# Nanobody replacements against a Paenibacillus DUF1048 protein

The starting design was a 117-residue nanobody (VHH) with no reliable placement on its target, a DUF1048 domain-containing protein from Paenibacillus. All structures and binding outcomes here were in silico predictions, not measurements.

Target sequence, possibly one domain of the protein: MSINDIIVGKKKWRAHVSRVKALPQDYQIVYKEIQKYLFKVGTVELTDWTGLLSGIIDLFEEGAVLGKGVFEVTGSDVAAFCDDLIKDSNT

Starting nanobody: EVQLVESGGGLVQPGGSLRLSCVGSGRYRFLGTMGWYRQAPGQEPEFLARISRLDVTEYADSVKGRFTISRDLAKSTVYLQMDYLKPEDTAVYYCNAYLSYRGRDAWGQGTQVTVSS

Predicted structure:
Amino acid sequence: MSINDIIVGKKKWRAHVSRVKALPQDYQIVYKEIQKYLFKVGTVELTDWTGLLSGIIDLFEEGAVLGKGVFEVTGSDVAAFCDDLIKDSNT
Amino acid sequence: EVQLVESGGGLVQPGGSLRLSCVGSGRYRFLGTMGWYRQAPGQEPEFLARISRLDVTEYADSVKGRFTISRDLAKSTVYLQMDYLKPEDTAVYYCNAYLSYRGRDAWGQGTQVTVSS
Repeated sequence: MSINDIIVGKKKWRAHVSRVKALPQDYQIVYKEIQKYLFKVGTVELTDWTGLLSGIIDLFEEGAVLGKGVFEVTGSDVAAFCDDLIKDSNT
Repeated sequence: EVQLVESGGGLVQPGGSLRLSCVGSGRYRFLGTMGWYRQAPGQEPEFLARISRLDVTEYADSVKGRFTISRDLAKSTVYLQMDYLKPEDTAVYYCNAYLSYRGRDAWGQGTQVTVSS
């Protein structure tokens, strides 16, 4: 692991945190639950998790701009939403 | 590693219809925006339509009212329904996917559409 890899990892993490903090509060709560769920049930390389989380943030930003509540984006069963994403990423 | 394969092109008479399909594989391909472009020989690529995972659509003015984009997430497929086709619609049609974390598009290899009397 190079010094550049550590710096890039910290920079990507801070960018994700900043984007999530700009979302409405309901989205922030669900995003944190998604992180917990993915850690518990999913085993992916760090780069794949960064890609999945970036995609979820993109989706949440679009939903927020459209004035949707977070469950209109994920559905009421957030675990099912995550399971579908994991299924798509493993096919 | 996102892979896109187009199908449904062919030869059609003016006024006819075709439905293009784009089957996608790879990680997270449908979290981003999917779309269709076309390119005729000697021309720049032309945007036609795009659809987000939340079914937000956008169309180029040149095809609005004639082309319809849709997706079927269960089949990992994005469609372009093309109606009232004209000779100027003759081109290679490309499916694309944009994933913001990569900062670039993924492209299929294209399918030929020829509108000729």

Numbering ran sequentially along each chain, not by an antibody scheme. Each mutant was built on and compared with the reference, the best design up to that point.

## Leucine 31 to threonine, serine 100 to histidine

Replacing leucine 31 with threonine in CDR1 and serine 100 with histidine in CDR3 gave a predicted loss. Neither design had a dependable pose, so no contacts could explain the result or apportion it between the replacements.

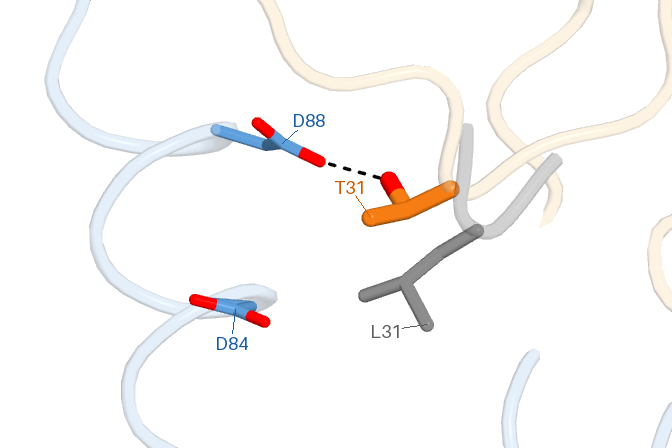
Leucine 31 to threonine near target Asp84 and Asp88, with the old binder overlaid on the new pose (old side chain gray, new orange, target residues blue). Throughout, dashed lines are the polar contacts of just the one model drawn; the description keeps to bonds found in a majority of the models.

## Leucine 31 to alanine

Changing leucine 31 to alanine alone also scored below the reference. Placement remained uncertain, leaving only a hint that the larger hydrophobic side chain was useful.

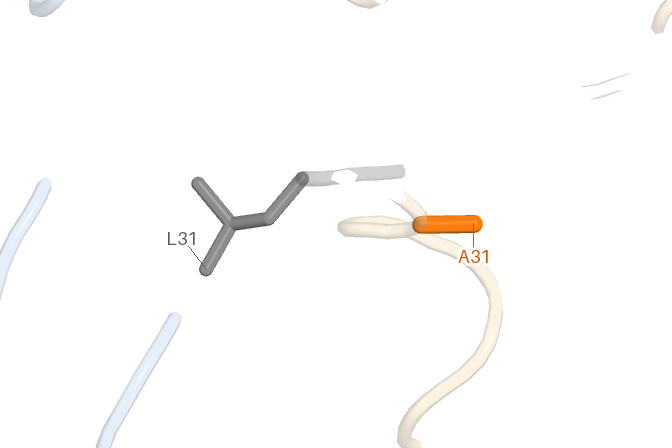
Leucine 31 to alanine, with the old binder overlaid on the new pose and no target residue near enough to draw.

## Aspartate 55 to glycine

Aspartate 55 to glycine, in CDR2, brought a predicted gain and became the reference. The nanobody now had a credible pose, although its new Gly55 made no consistent contact. The benefit was probably indirect: glycine may have freed the loop's backbone, or losing a negative charge may have eased the approach to target Asp58 and Glu62.

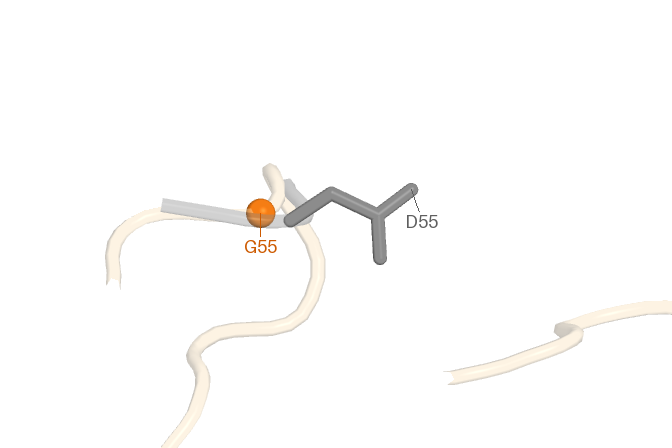
Aspartate 55 to glycine, with no target residue near enough to draw.

## Glycine 26 to alanine, tyrosine 28 to proline

The CDR1 mutant combining glycine 26 to alanine with tyrosine 28 to proline scored far below the reference. Binder Gly26 had formed a backbone-to-backbone hydrogen bond with target Asp88. Binder Tyr28 had hydrogen-bonded to target Asp48, rested against Asp48, Leu52, Leu85 and Ile86, and paired its backbone with that of Leu85.

The mutant had no reliable pose. Proline lacks both the aromatic ring and a backbone NH, while alanine restricts the shapes open to glycine, so either could have been responsible.

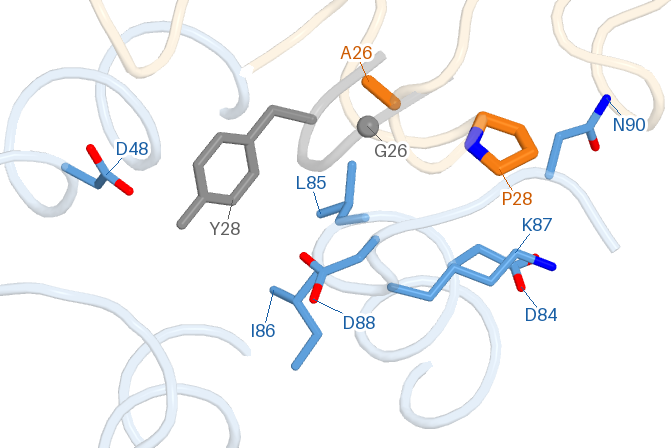
Tyrosine 28 to proline and glycine 26 to alanine, overlaid on the earlier pose near target Asp48, Leu85, Ile86 and Asp88.

## Leucine 31 to tyrosine

A predicted loss followed the replacement of leucine 31 with tyrosine. The leucine had nestled against target Gly55, Ile56 and Leu85, whereas the mutant could not be placed with confidence. With alanine also disfavored, this nonpolar patch seemed to need a particular size and shape.

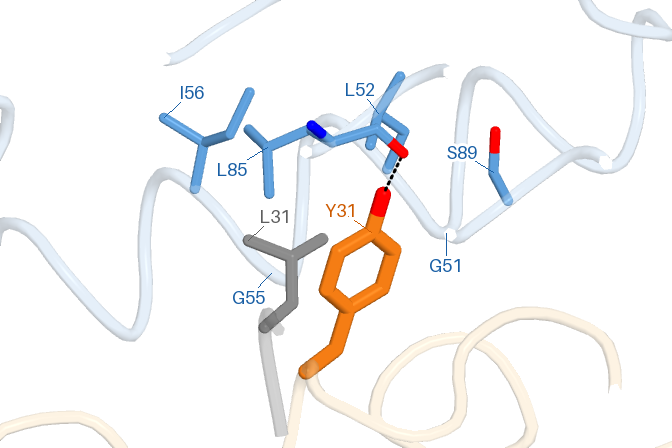
Leucine 31 to tyrosine near target Leu52, Gly55, Ile56 and Leu85.

## Tyrosine 101 to phenylalanine

Tyrosine 101 to phenylalanine, in CDR3, scored about level with the reference and was not kept. Tyrosine had lain against target Asp48 and Gly51; phenylalanine retained only Gly51. Binder Arg27 and Arg29 also lost packing against target Asp88 and Lys87, respectively, and binder Ser76 lost its hydrogen bond to target Asn90. The hydroxyl appeared dispensable here.

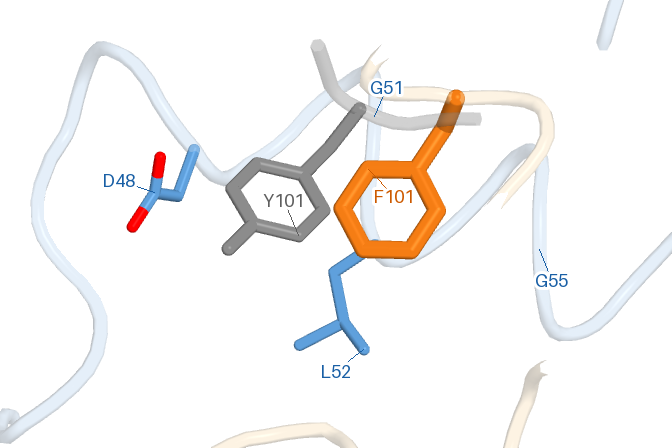
Tyrosine 101 to phenylalanine near target Asp48, Gly51, Leu52 and Gly55.

## Phenylalanine 30 to glycine

With phenylalanine 30 changed to glycine in CDR1, the mutant scored above the reference and replaced it. The ring had leaned on target Asp84, a poor partner for a hydrophobic group, and glycine made no lasting contact.

Binder Arg29 gained a hydrogen bond to target Ser89 but stopped packing against Lys87. Target Asp88 lost its backbone bond with binder Gly26 and its salt bridge with binder Arg27. These contacts did not readily explain the gain; the loop may have settled more easily without the ring.

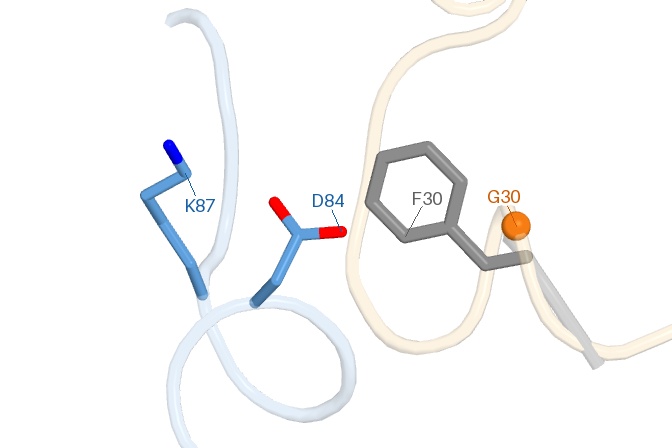
Phenylalanine 30 to glycine near target Asp84 and Lys87.

## Leucine 31 to proline

Leucine 31 to proline caused a large predicted loss. Leucine's fit against target Gly55, Ile56 and Leu85 gave way to an uncertain pose. Proline probably could not reach across that patch, and may also have distorted CDR1.

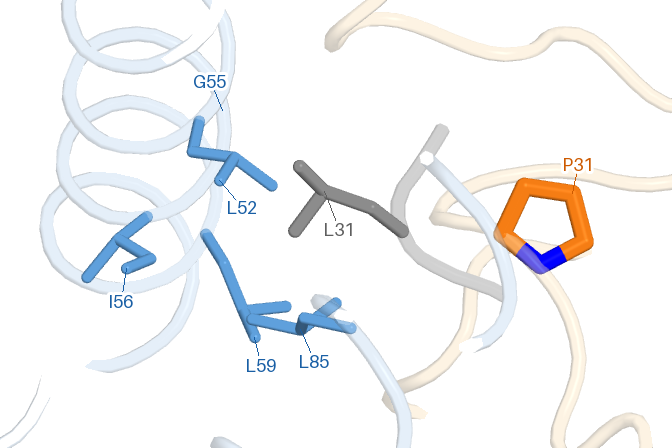
Leucine 31 to proline near target Gly55, Ile56, Leu59 and Leu85.

## Leucine 31 to glycine

The leucine 31 to glycine mutant likewise scored far below the reference. No side chain remained to cover target Gly55, Ile56 and Leu85, and no dependable pose emerged. Since flexible and rigid substitutes both fared badly, lost hydrophobic packing was the simplest common explanation.

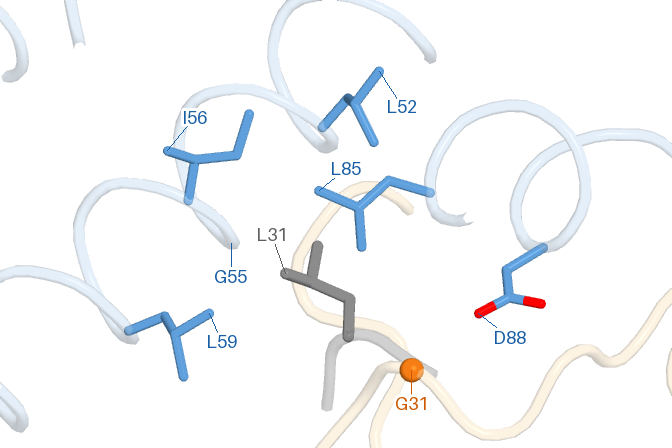
Leucine 31 to glycine near target Gly55, Ile56, Leu59 and Leu85.

## Tyrosine 101 to leucine, arginine 102 to histidine

Together, tyrosine 101 to leucine and arginine 102 to histidine produced a predicted gain, and both were carried forward. In the outgoing reference, neither CDR3 residue had touched the target consistently. Leu101 now sat against target Gly51, whose lack of a side chain leaves room for a nonpolar group, and His102 just grazed target Thr47.

Binder Gly26 and Arg27 recovered their interactions with target Asp88, and the backbone of binder Gly24 hydrogen-bonded to target Asn90. Binder Arg29 lost a hydrogen bond to target Ser89. Neither replacement could be credited separately.

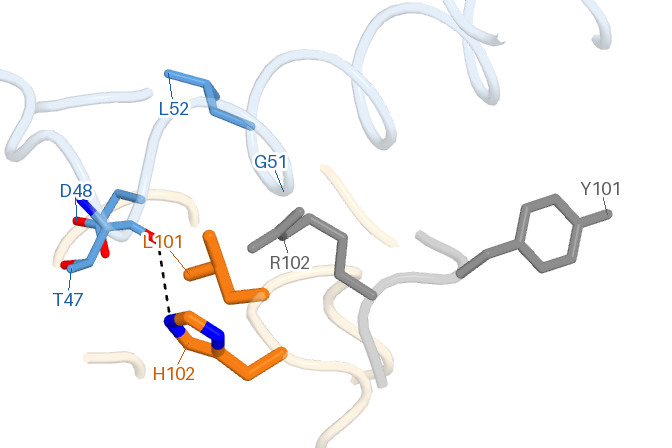
Tyrosine 101 to leucine and arginine 102 to histidine near target Thr47, Asp48, Gly51 and Leu52, with the old binder overlaid on the new pose.

## Glycine 26 to asparagine, arginine 29 to tyrosine

A large predicted loss came from pairing glycine 26 to asparagine with arginine 29 to tyrosine. Binder Gly26 had bonded to the backbone of target Asp88. Binder Arg29, despite the nearby positive charge of target Lys87, had formed a salt bridge with Asp84 and hydrogen bonds to Asn90 and the backbones of Lys87 and Ser89.

The mutant lacked a credible pose. Tyrosine could hardly reproduce arginine's spread of hydrogen-bond donors, but the glycine replacement may have been equally disruptive.

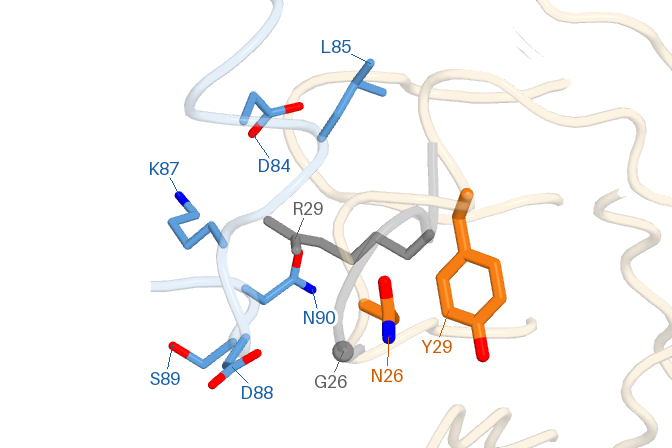
Arginine 29 to tyrosine and glycine 26 to asparagine, overlaid on the earlier pose near target Asp84, Lys87, Asp88, Ser89 and Asn90.

## Tyrosine 98 to aspartate

Tyrosine 98 to aspartate, in CDR3, scored far below the reference. The tyrosine had no regular target contact, yet the mutant's placement became unreliable. Contacts did not explain this; the ring may have supported the nanobody's own loops.

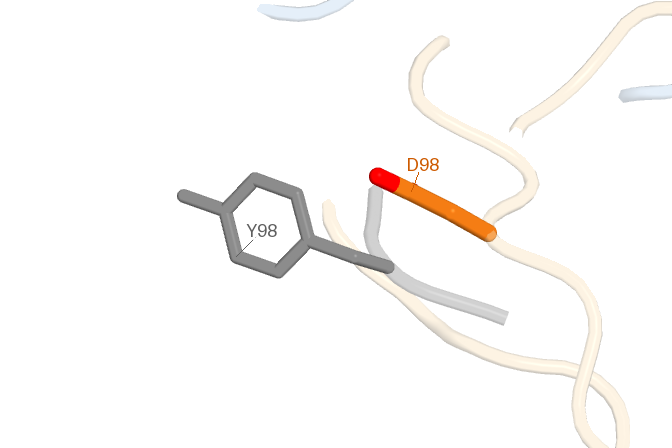
Tyrosine 98 to aspartate, with no target residue near enough to draw.

## Arginine 27 to asparagine, leucine 101 to arginine

Replacing arginine 27 with asparagine and leucine 101 with arginine led to a large predicted loss. Binder Arg27 had hydrogen-bonded to target Thr43 and the backbones of Thr43 and Ile86, paired backbones with Lys87, and formed a salt bridge with Asp88. Binder Leu101 had covered target Gly51.

No reliable pose survived. Asparagine lacks arginine's reach and charge, while Arg101 put a charge where nonpolar packing had been. Either might have accounted for the loss.

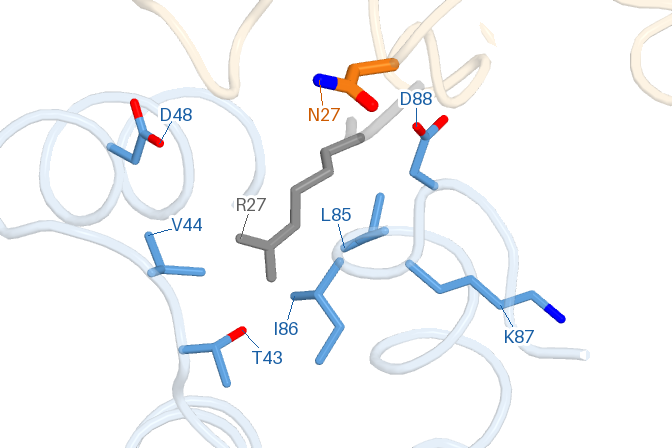
Arginine 27 to asparagine near target Thr43, Ile86, Lys87 and Asp88.

## Glycine 32 to alanine, leucine 101 to phenylalanine

The mutant with glycine 32 to alanine and leucine 101 to phenylalanine scored above the reference and took its place. CDR1 position 32 made no stable contact before or after. Phe101 extended leucine's coverage from target Gly51 to Leu52 and Gly55, and binder Leu31 shifted from target Ile56 to Leu59.

A flat ring suited this glycine-rich stretch of helix, and alanine may have steadied CDR1. However, phenylalanine had been no better than tyrosine in an earlier background, so the gain could not be assigned to it alone.

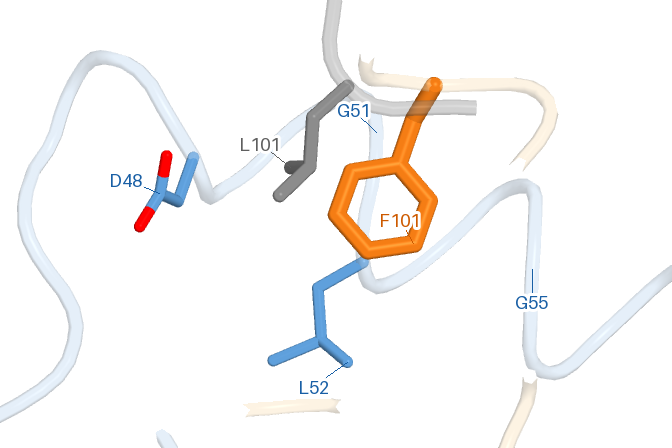
Leucine 101 to phenylalanine near target Asp48, Gly51, Leu52 and Gly55.

## Glycine 26 to arginine

Glycine 26 to arginine gave a large predicted loss. The glycine had bonded to the backbone of target Asp88, and the mutant had no trustworthy pose. This replacement alone was enough to do harm, suggesting that the site needed glycine's small size or backbone freedom, as the alanine and asparagine mutants had hinted.

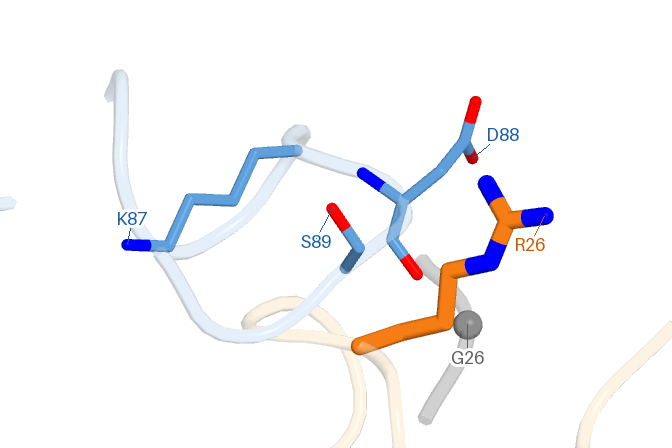
Glycine 26 to arginine, overlaid on the earlier pose near target Lys87, Asp88 and Ser89.

## Serine 52 to lysine

Changing serine 52 to lysine in CDR2 put the mutant far below the reference. Serine had hydrogen-bonded to target Glu62, which lysine only brushed despite its opposite charge. Binder Ser100 also lost its hydrogen bond to target Asp58. Lysine was probably too long for a spot that suited a short donor.

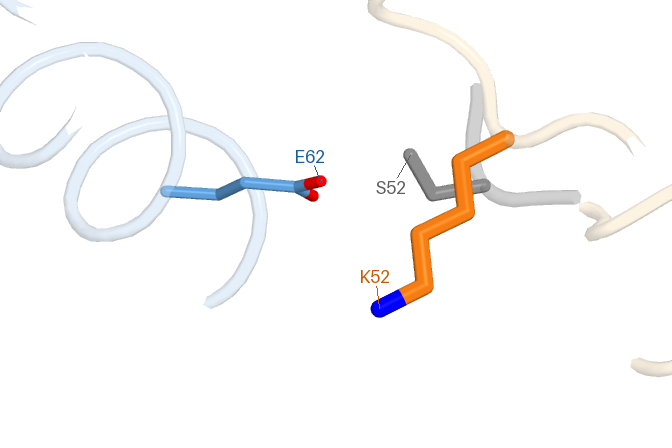
Serine 52 to lysine near target Glu62.

## Arginine 29 to phenylalanine, arginine 53 to leucine

Arginine 29 to phenylalanine, combined with arginine 53 to leucine, resulted in a large predicted loss. Binder Arg29 had hydrogen-bonded to target Asn90 and the backbones of Lys87 and Ser89; phenylalanine, with no side-chain donor, made no persistent contact. In CDR2, Arg53 had stretched across target Leu59 and Phe81, but leucine reached only Leu59. Binder Arg27 also lost a hydrogen bond to target Thr43. Both arginines looked useful, though their contributions were not separated.

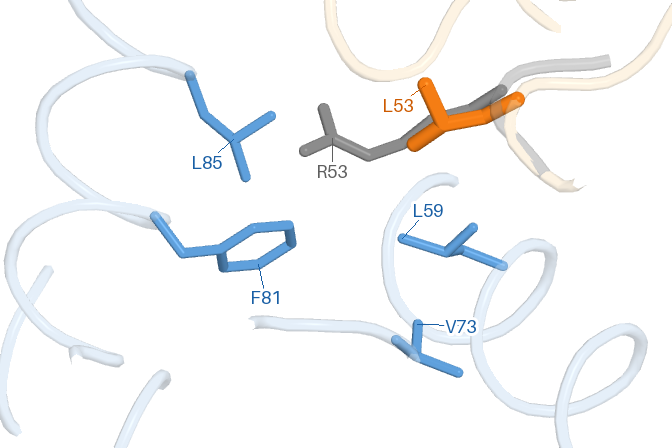
Arginine 53 to leucine near target Leu59, Val73, Phe81 and Leu85.

## The final design and the target's preferences

The best design came from the glycine 32 to alanine, leucine 101 to phenylalanine mutant. It differed from the start at Gly30, Ala32, Gly55, Phe101 and His102 and scored far above it, with a predicted interface of moderate confidence.

Final nanobody: EVQLVESGGGLVQPGGSLRLSCVGSGRYRGLATMGWYRQAPGQEPEFLARISRLGVTEYADSVKGRFTISRDLAKSTVYLQMDYLKPEDTAVYYCNAYLSFHGRDAWGQGTQVTVSS

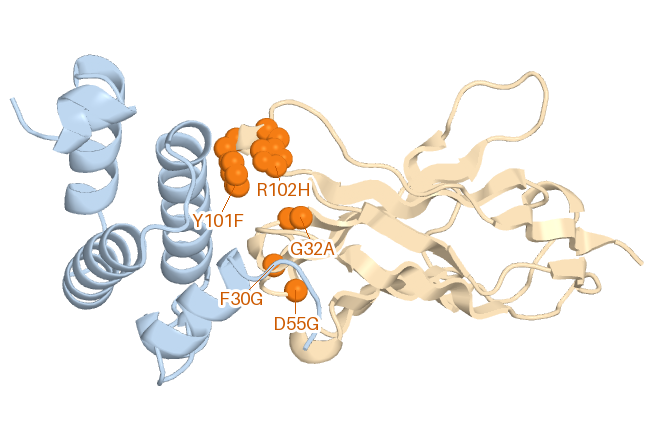
The final complex, with the target pale blue, the binder pale orange and side chains that differ from the start as orange spheres.

The predictions favored a polar CDR1 edge along the target's C-terminal loop. That meant glycine at binder position 26 and long hydrogen-bond donors, Arg27 and Arg29, reaching target Thr43 and Ile86 through Asn90. Binder Tyr28 supplied a ring and a hydrogen bond at target Asp48 and Leu52. Positions 27 to 29 were only changed in double mutants, so their individual importance remained an inference.

On the helices, the predictions favored nonpolar cover: binder Leu31 against target Gly55, Leu59 and Leu85, Phe101 over target Gly51, Leu52 and Gly55, and the long Arg53 across target Leu59 and Phe81. Binder Leu54 and Val56, never varied, extended this cover to target Leu66. Small hydroxyls, binder Ser52 and Ser100, met target Glu62 and Asp58. Away from direct contact, glycine was preferred at binder positions 30 and 55.

The predictions argued against adding a side chain at binder position 26, shrinking or enlarging Leu31, putting lysine at 52 or aspartate at 55 or 98, and, less certainly, trading the interface arginines for uncharged residues.